# Side-chain replacements in a nanobody against gentisate 1,2-dioxygenase

The target is gentisate 1,2-dioxygenase from Actinomycetes.

Target sequence: MDFRRSEPENLQREHGLDLKLLHPWPGLATPFRGAWCVLRPGDVTDRHQHREQELFIAMSGRAEVVVGGDTHVLEAGDLALMPGSVDHHIQNPHEEDFSYYAIWWDGIMAGEYLAEERPA

Starting nanobody, numbered sequentially along the chain: QVQLQESGGGLVQAGGSLRLSCAASGRTSRIFSMGWFRQAPGTEREFVAAIGWLSGVTYYADSVKGRFTISIDKAKNTVYLQMNSLKPEDTAVYYCAAEDATKRIYGYDYWGQGTQVTVSS

A model of the two together, with the target as the first chain:
Amino acid sequence: MDFRRSEPENLQREHGLDLKLLHPWPGLATPFRGAWCVLRPGDVTDRHQHREQELFIAMSGRAEVVVGGDTHVLEAGDLALMPGSVDHHIQNPHEEDFSYYAIWWDGIMAGEYLAEERPA
Amino acid sequence: QVQLQESGGGLVQAGGSLRLSCAASGRTSRIFSMGWFRQAPGTEREFVAAIGWLSGVTYYADSVKGRFTISIDKAKNTVYLQMNSLKPEDTAVYYCAAEDATKRIYGYDYWGQGTQVTVSS
Repeated sequence: MDFRRSEPENLQREHGLDLKLLHPWPGLATPFRGAWCVLRPGDVTDRHQHREQELFIAMSGRAEVVVGGDTHVLEAGDLALMPGSVDHHIQNPHEEDFSYYAIWWDGIMAGEYLAEERPA
Repeated sequence: QVQLQESGGGLVQAGGSLRLSCAASGRTSRIFSMGWFRQAPGTEREFVAAIGWLSGVTYYADSVKGRFTISIDKAKNTVYLQMNSLKPEDTAVYYCAAEDATKRIYGYDYWGQGTQVTVSS
């Protein structure tokens, strides 16, 4: 088993939120990328569009995902799958932290993962 | 730590063809993928095409599918963009970009200076 403890005081500020990237993790290769993410009260992520699909796994609190002008509330236990090339952002207008895990991927990541040589 | 240099831009008539090159140097072992973006005056930079460094898997923006082809020569650390059936709306500065394998966040980490492509009617 390879293990990483949560370090909620040791997050990096990126794109309008606090996060901890899944990689680098020595000895861990995946066909996707990911991050543990925290939106503080009042945080709004950078509005962006990318070719990768992205899965949000809500863990605690609540926030709003804005997609094409429509707003969807996420609460703990909810999943949101963002199709690639769709303009979106997340905002936390609530009084508590919203925490979630993000996983994103595309055909290039999958292809690079399969093309890399790894022990069987 | 990766440097990118574009070349091959110029003036071409509509319906014509042009091939852009992007030579990578420095710590090229860090390259995960390479791509092309473009920006016309008064617009945001837009994605054109991308290719995986090891796999050769490609992506294209809908506006260029069937007309543009991205390819790679790993021995020369160079990516190409073959642009056929050019239209006036393809006029832009074209930027080469590379994604760093070690950062693992979306977006591109290294950028070239850009090369101008002008398509006249």

All complexes described here are computed models, and every binding outcome is a prediction rather than a measurement.

## Arg104 to Ser

Changing the binder's Arg104 to Ser, in CDR3, is predicted to be neutral. Arginine lies against target His23 and Arg33, bringing positive charges close together. Serine keeps both neighbors, removes the repulsion and forms a hydrogen bond to the His23 backbone. Its smaller surface may offset these advantages. The starting design remains the current lead.

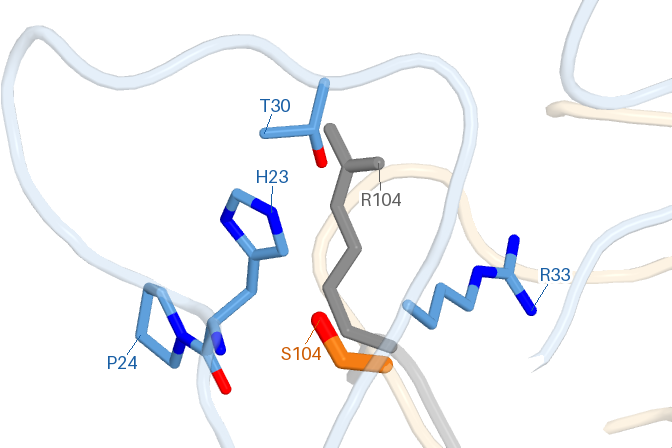
Arg104 to Ser, with the old side chain in gray, the new one in orange, and target His23, Pro24, Thr30 and Arg33 in blue. Throughout, dashed lines are the polar contacts of just the one model drawn; the discussion ignores those that don't recur across predictions.

## Arg104 to Ile

With Arg104 to Ile, the nanobody is about as likely to bind as before, by the model. The branched hydrocarbon meets the same target residues, His23 and Arg33. Removing the positive charge is apparently not enough to help, and the current lead is unchanged.

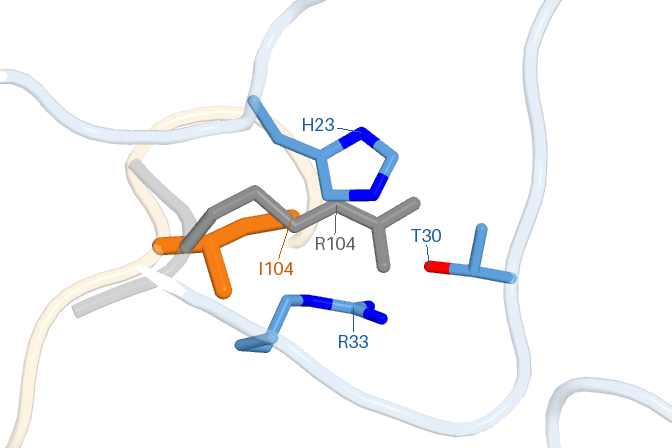
Arg104 to Ile beside target His23, Thr30 and Arg33.

## Ala50 to Glu and Gly52 to Asn

This design pairs Ala50 to Glu with Gly52 to Asn in CDR2, and the predicted effect is strongly negative. Both original residues only graze the target, Ala50 at Arg51 and Ile108, and Gly52 at Ile108 and Glu112. The variant cannot be placed reliably, so its contacts are unknown. Larger side chains may crowd the loop against the target's helix, though either replacement could be responsible.

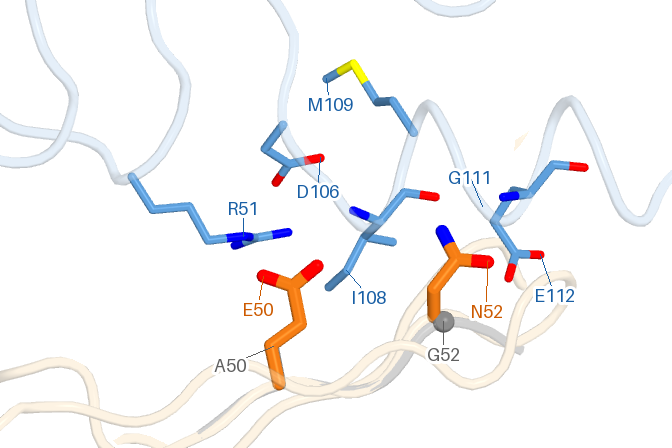
Ala50 to Glu and Gly52 to Asn, laid onto the earlier pose near target Arg51, Ile108 and Glu112.

## Ser55 to Thr and Arg104 to Ala

Together, Ser55 to Thr and Arg104 to Ala are predicted to be highly deleterious. In CDR2, Ser55 fits against target Gly111 and Glu112 and hydrogen-bonds to the latter. The new complex has no dependable geometry. Since binder position 104 tolerates serine, suspicion falls on threonine's extra methyl group, but the design does not isolate it.

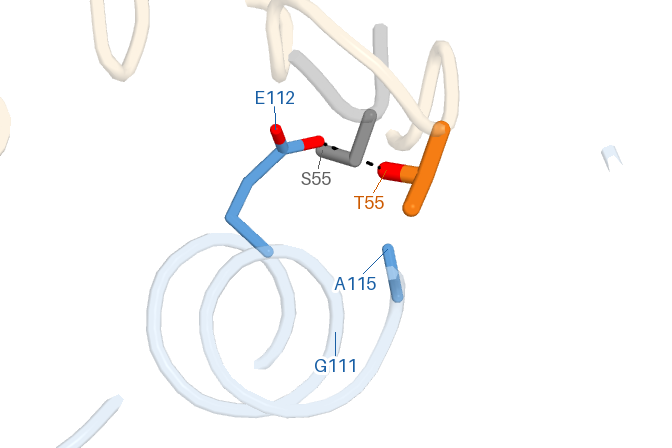
Ser55 to Thr with target Gly111, Glu112 and Ala115.

## Gly52 to Ser and Arg104 to His

Combining Gly52 to Ser with Arg104 to His makes binding much less likely, by the model. No trustworthy arrangement emerges to show whether histidine keeps arginine's contacts with target His23 and Arg33. Glycine may give CDR2 the room or backbone freedom it needs beside target Ile108 and Glu112, although histidine could share the blame.

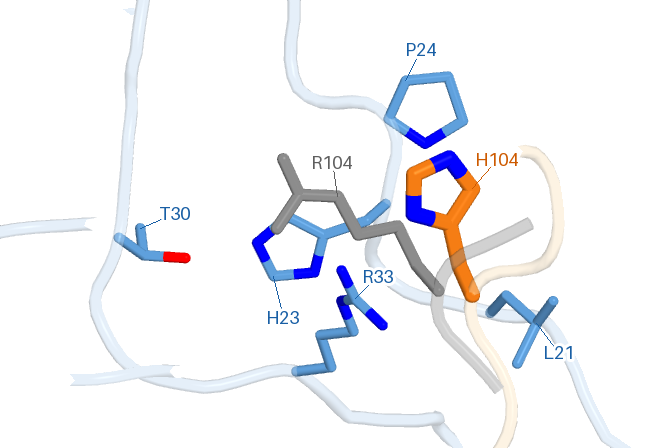
Arg104 to His among target Leu21, His23, Pro24 and Arg33.

## Val57 to His and Tyr106 to Asn

The predicted effect of Val57 to His with Tyr106 to Asn is negative. In CDR2, histidine preserves valine's contacts with target Gly107 and Ile108. In CDR3, the tyrosine rests among target His48, His50 and Trp104, whereas the short, polar asparagine finds no stable partner. Binder Glu99 also loses its salt bridge to target Arg51. Vacating the aromatic patch is a plausible cause of the decline.

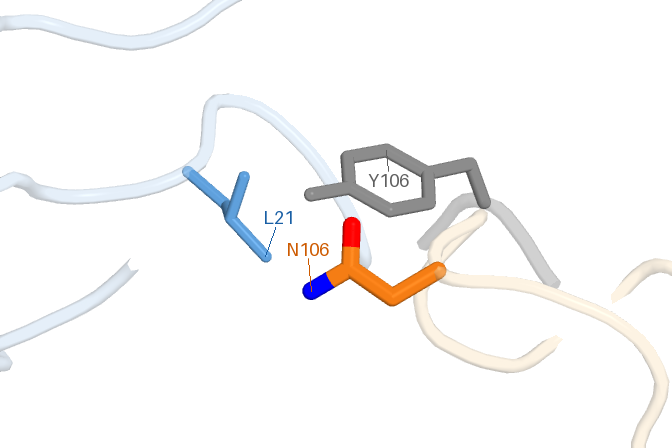
Tyr106 to Asn near target Leu21, with the old binder laid onto the new pose.

## Tyr106 to Leu

Tyr106 to Leu has essentially no predicted effect. Leucine retains target His50 and Trp104 and exchanges His48 for Glu52. A sizable hydrophobic side chain thus seems able to stand in for the ring. The starting design is still the current lead.

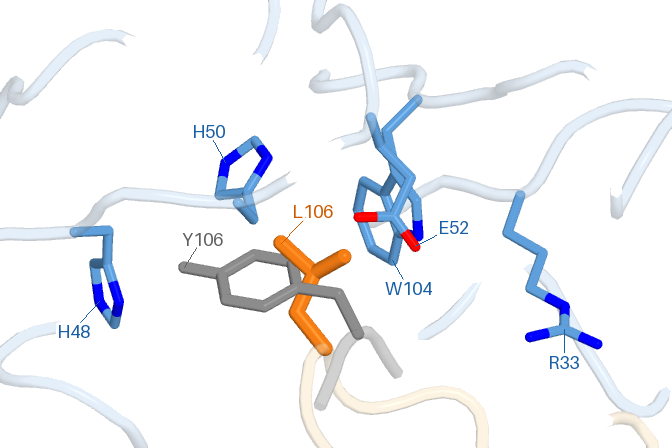
Tyr106 to Leu with target His48, His50, Glu52 and Trp104.

## Lys103 to Arg and Ile105 to Met

The CDR3 replacements Lys103 to Arg and Ile105 to Met are jointly predicted to be beneficial. Position 103 stays peripheral, brushing target Arg33 instead of Leu21. Methionine keeps isoleucine's contact with target Leu21 and also reaches target Trp104, while binder Arg104 eases away from target Arg33. A flexible, sulfur-containing chain suits an aromatic surface and may explain the gain, but neither replacement is tested alone. Both pass into the current lead.

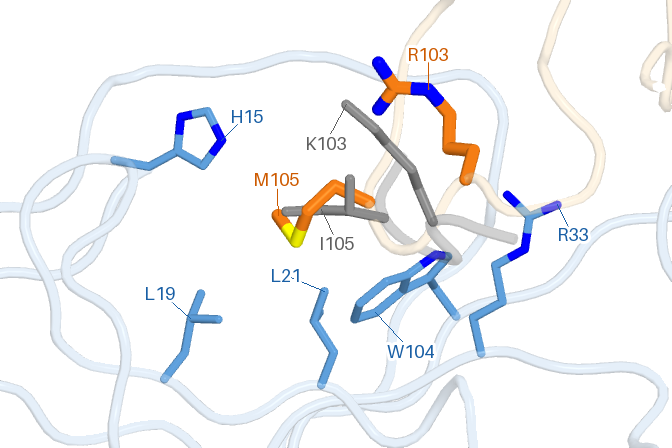
Ile105 to Met and Lys103 to Arg with target His15, Leu19, Leu21, Arg33 and Trp104.

## Ala101 to Lys

Ala101 to Lys yields a design that is more likely to bind, by the model. Neither side chain at this CDR3 position makes lasting contact with the target, so the contacts do not explain the result. Lys101 is carried forward.

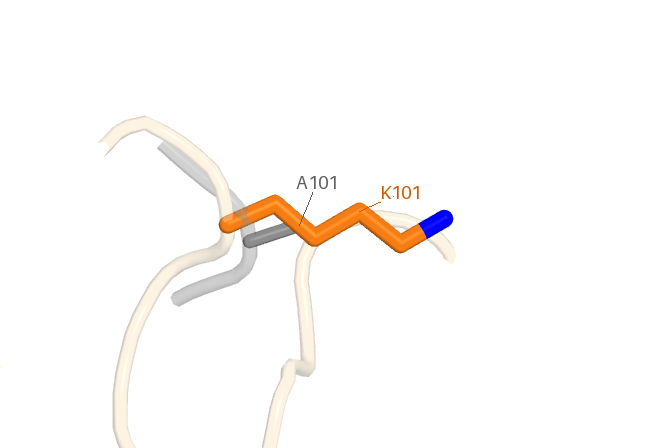
Ala101 to Lys, with no target residue close enough to be drawn.

## Phe32 to Tyr and Val57 to Trp

For Phe32 to Tyr with Val57 to Trp, the predicted effect is sharply negative. Phe32 of CDR1 leans on target Met109 and Glu112, while binder Val57 covers Gly107 and Ile108 in the same helical stretch. The variant's position on the target is uncertain. The added hydroxyl, the much larger indole, or both may exceed the available space, and neither is kept.

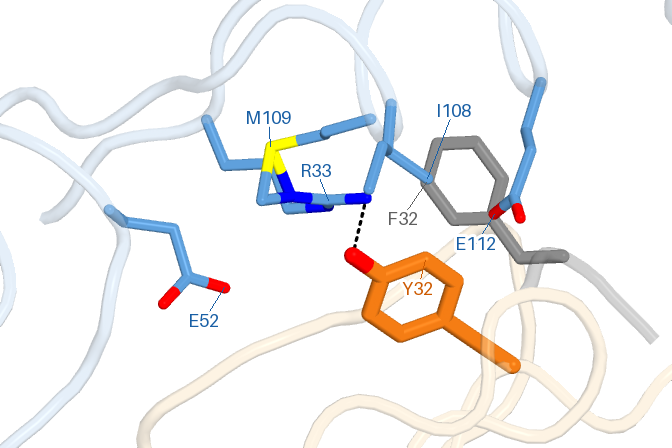
Phe32 to Tyr near target Arg33, Ile108, Met109 and Glu112.

## Ser55 to Tyr

On its own, Ser55 to Tyr is predicted to be severely deleterious. Tyrosine keeps the backbone hydrogen bond to target Glu112 but gives up serine's side-chain bond and its contact with Gly111, lying along Ala115 and Glu116 instead. A backbone bond to Glu112 passes from binder Trp53 to Gly56, and binder Glu44 loses a salt bridge to target Arg47. New contacts from binder Phe32 and Ala50 to target Ile108 do not compensate. The close fit of a small hydroxyl appears to matter more here than added surface.

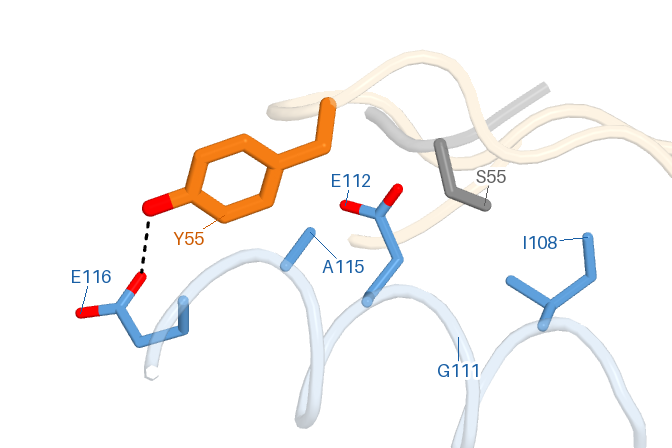
Ser55 to Tyr alongside target Gly111, Glu112, Ala115 and Glu116.

## Gly52 to Glu and Ser55 to Asn

A design carrying Gly52 to Glu and Ser55 to Asn is far less likely to bind, by the model. It settles into no convincing complex. In the current lead's geometry, glutamate would add bulk and negative charge near target Glu112, and asparagine might disturb the hydrogen bonding that serine provides there. The two effects cannot be separated.

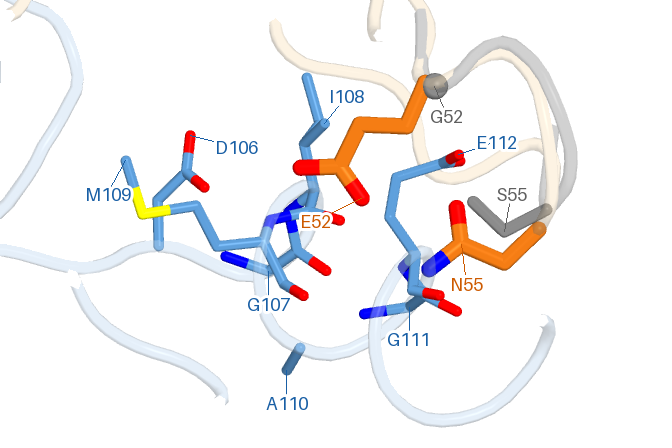
Ser55 to Asn and Gly52 to Glu, laid onto the earlier pose beside target Asp106 through Glu112.

## Arg104 to Trp

The predicted effect of Arg104 to Trp is positive. In the current lead, arginine only skims target Leu21, Arg33 and Trp104. The new tryptophan settles against target His23, Pro24 and Arg33, and binder Phe32 gains contact with Arg33 too. A broad, uncharged indole is well suited to histidine and proline rings and to arginine's flat cation. Since serine and isoleucine are neutral in the starting design, the benefit probably comes from this surface more than from charge removal. This design becomes the current lead.

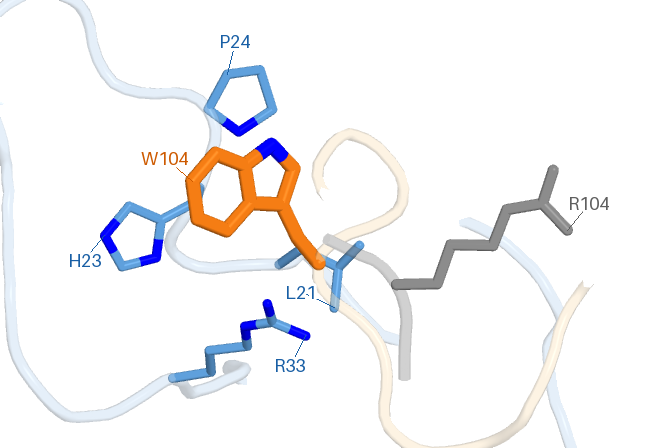
Arg104 to Trp with target Leu21, His23, Pro24 and Arg33.

## Ala50 to Thr and Tyr106 to Pro

Ala50 to Thr combined with Tyr106 to Pro is predicted to be deleterious. Threonine makes fuller contact than alanine with target Arg51 and Ile108. Proline still meets target His50 and Trp104 but lacks the contact and hydrogen bond that tyrosine now makes with His48. Binder Met105 also shifts from target Trp104 to Leu21. Proline's rigid backbone may reshape CDR3, though a cost from threonine cannot be excluded.

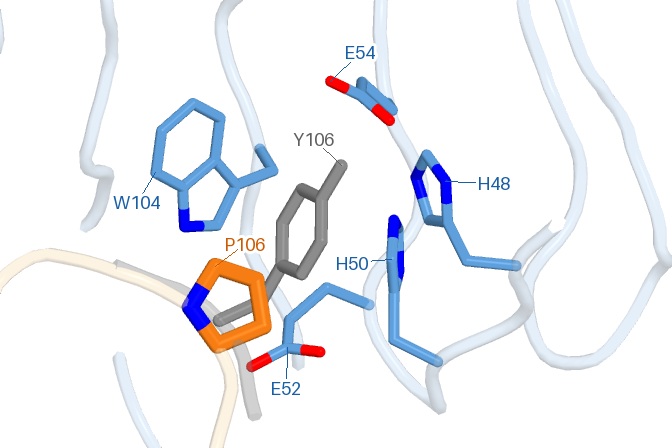
Tyr106 to Pro among target His48, His50, Glu52, Glu54 and Trp104.

## Phe32 to Gln and Glu99 to Gln

By the model, binding becomes less likely with Phe32 to Gln and Glu99 to Gln. Where phenylalanine sits against target Arg33, Met109 and Glu112, glutamine only just reaches Arg33 and Glu112. Neutralizing position 99 in CDR3 removes a like-charge pairing with target Glu52 but sacrifices the salt bridge to Arg51. Binder Tyr106 also leaves target His48. Lost packing and lost charge pairing may both contribute.

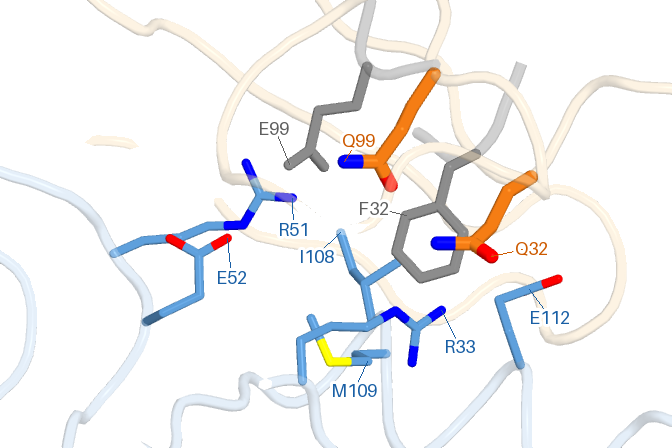
Phe32 to Gln and Glu99 to Gln with target Arg33, Arg51, Glu52, Met109 and Glu112.

## Phe32 to Val

The single replacement Phe32 to Val has a negative predicted effect. Valine touches target Glu112 but falls short of Arg33 and Met109, and binder Ser55 fits less closely against Glu112. Hydrophobicity alone seems insufficient without the reach of the phenyl ring, so Phe32 stays.

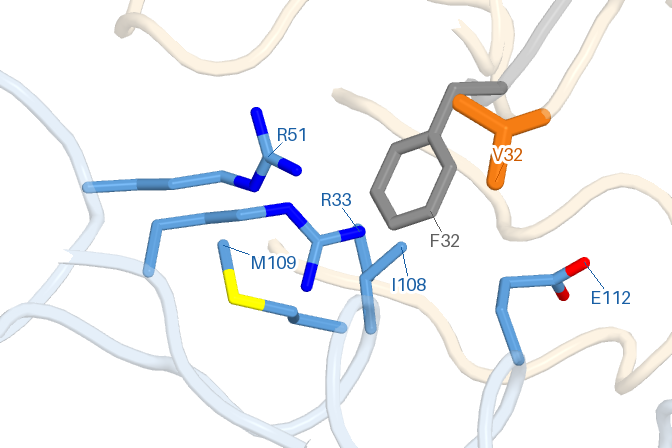
Phe32 to Val near target Arg33, Met109 and Glu112.

## Trp104 to Gln and Tyr108 to Glu

In the binder's CDR3, Trp104 to Gln with Tyr108 to Glu is predicted to be deleterious. Glutamine holds on to target His23 but loses Pro24 and Arg33. Glutamate converts tyrosine's hydrogen bond with target Arg51 into a salt bridge, and binder Glu99 gains another with target Arg33. Meanwhile, binder Val57 parts from target Gly107, and binder Tyr59 loses a hydrogen bond to target Ser85. The new ion pairs apparently fail to repay the losses, though the cost cannot be assigned to either replacement alone.

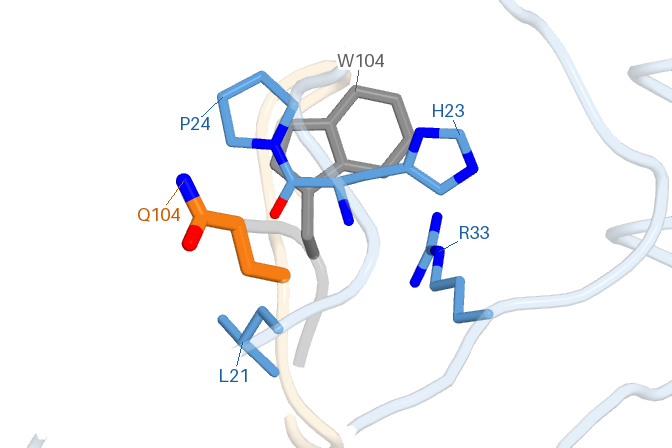
Trp104 to Gln beside target Leu21, His23, Pro24 and Arg33.

## The resulting nanobody

The best design overall carries Ala101 to Lys, Lys103 to Arg, Arg104 to Trp and Ile105 to Met, all in CDR3. By the model, it is far more likely to bind than the starting nanobody, and its interface is predicted with confidence.

Final sequence: QVQLQESGGGLVQAGGSLRLSCAASGRTSRIFSMGWFRQAPGTEREFVAAIGWLSGVTYYADSVKGRFTISIDKAKNTVYLQMNSLKPEDTAVYYCAAEDKTRWMYGYDYWGQGTQVTVSS

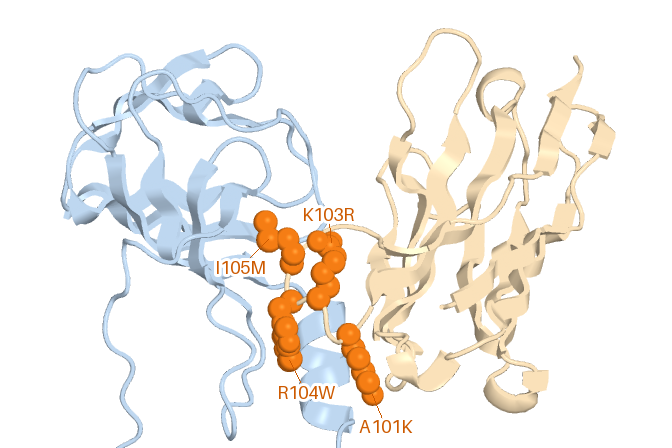
The final complex, with the target in pale blue, the binder in pale orange and the side chains that differ from the start as orange spheres.

## What this target wants from a binder

Along the target's helical stretch from Gly107 to Ala115, the predictions favor the original close fit. Binder Ser55 and the backbone of Trp53 and Leu54 hydrogen-bond to target Glu112, flanked by a compact Val57 and the phenyl ring of Phe32. Around target Arg51, the favored binder offers an acidic Glu99 together with Tyr59 and Tyr108.

In CDR3, the predictions favor a broad aromatic at position 104, facing target His23, Pro24 and Arg33. Position 106 is best served by a sizable side chain, tyrosine or leucine, against target His50 and Trp104. Binder Met105 is supported only in combination with Arg103, and Lys101 helps for reasons the contacts do not reveal.

The predictions argue against shrinking Phe32 or enlarging Ser55. They also disfavor every design that replaces Gly52 or puts asparagine or proline at position 106, although each of those carries a second replacement. Extra salt bridges appear to be no sure substitute for well-matched surfaces.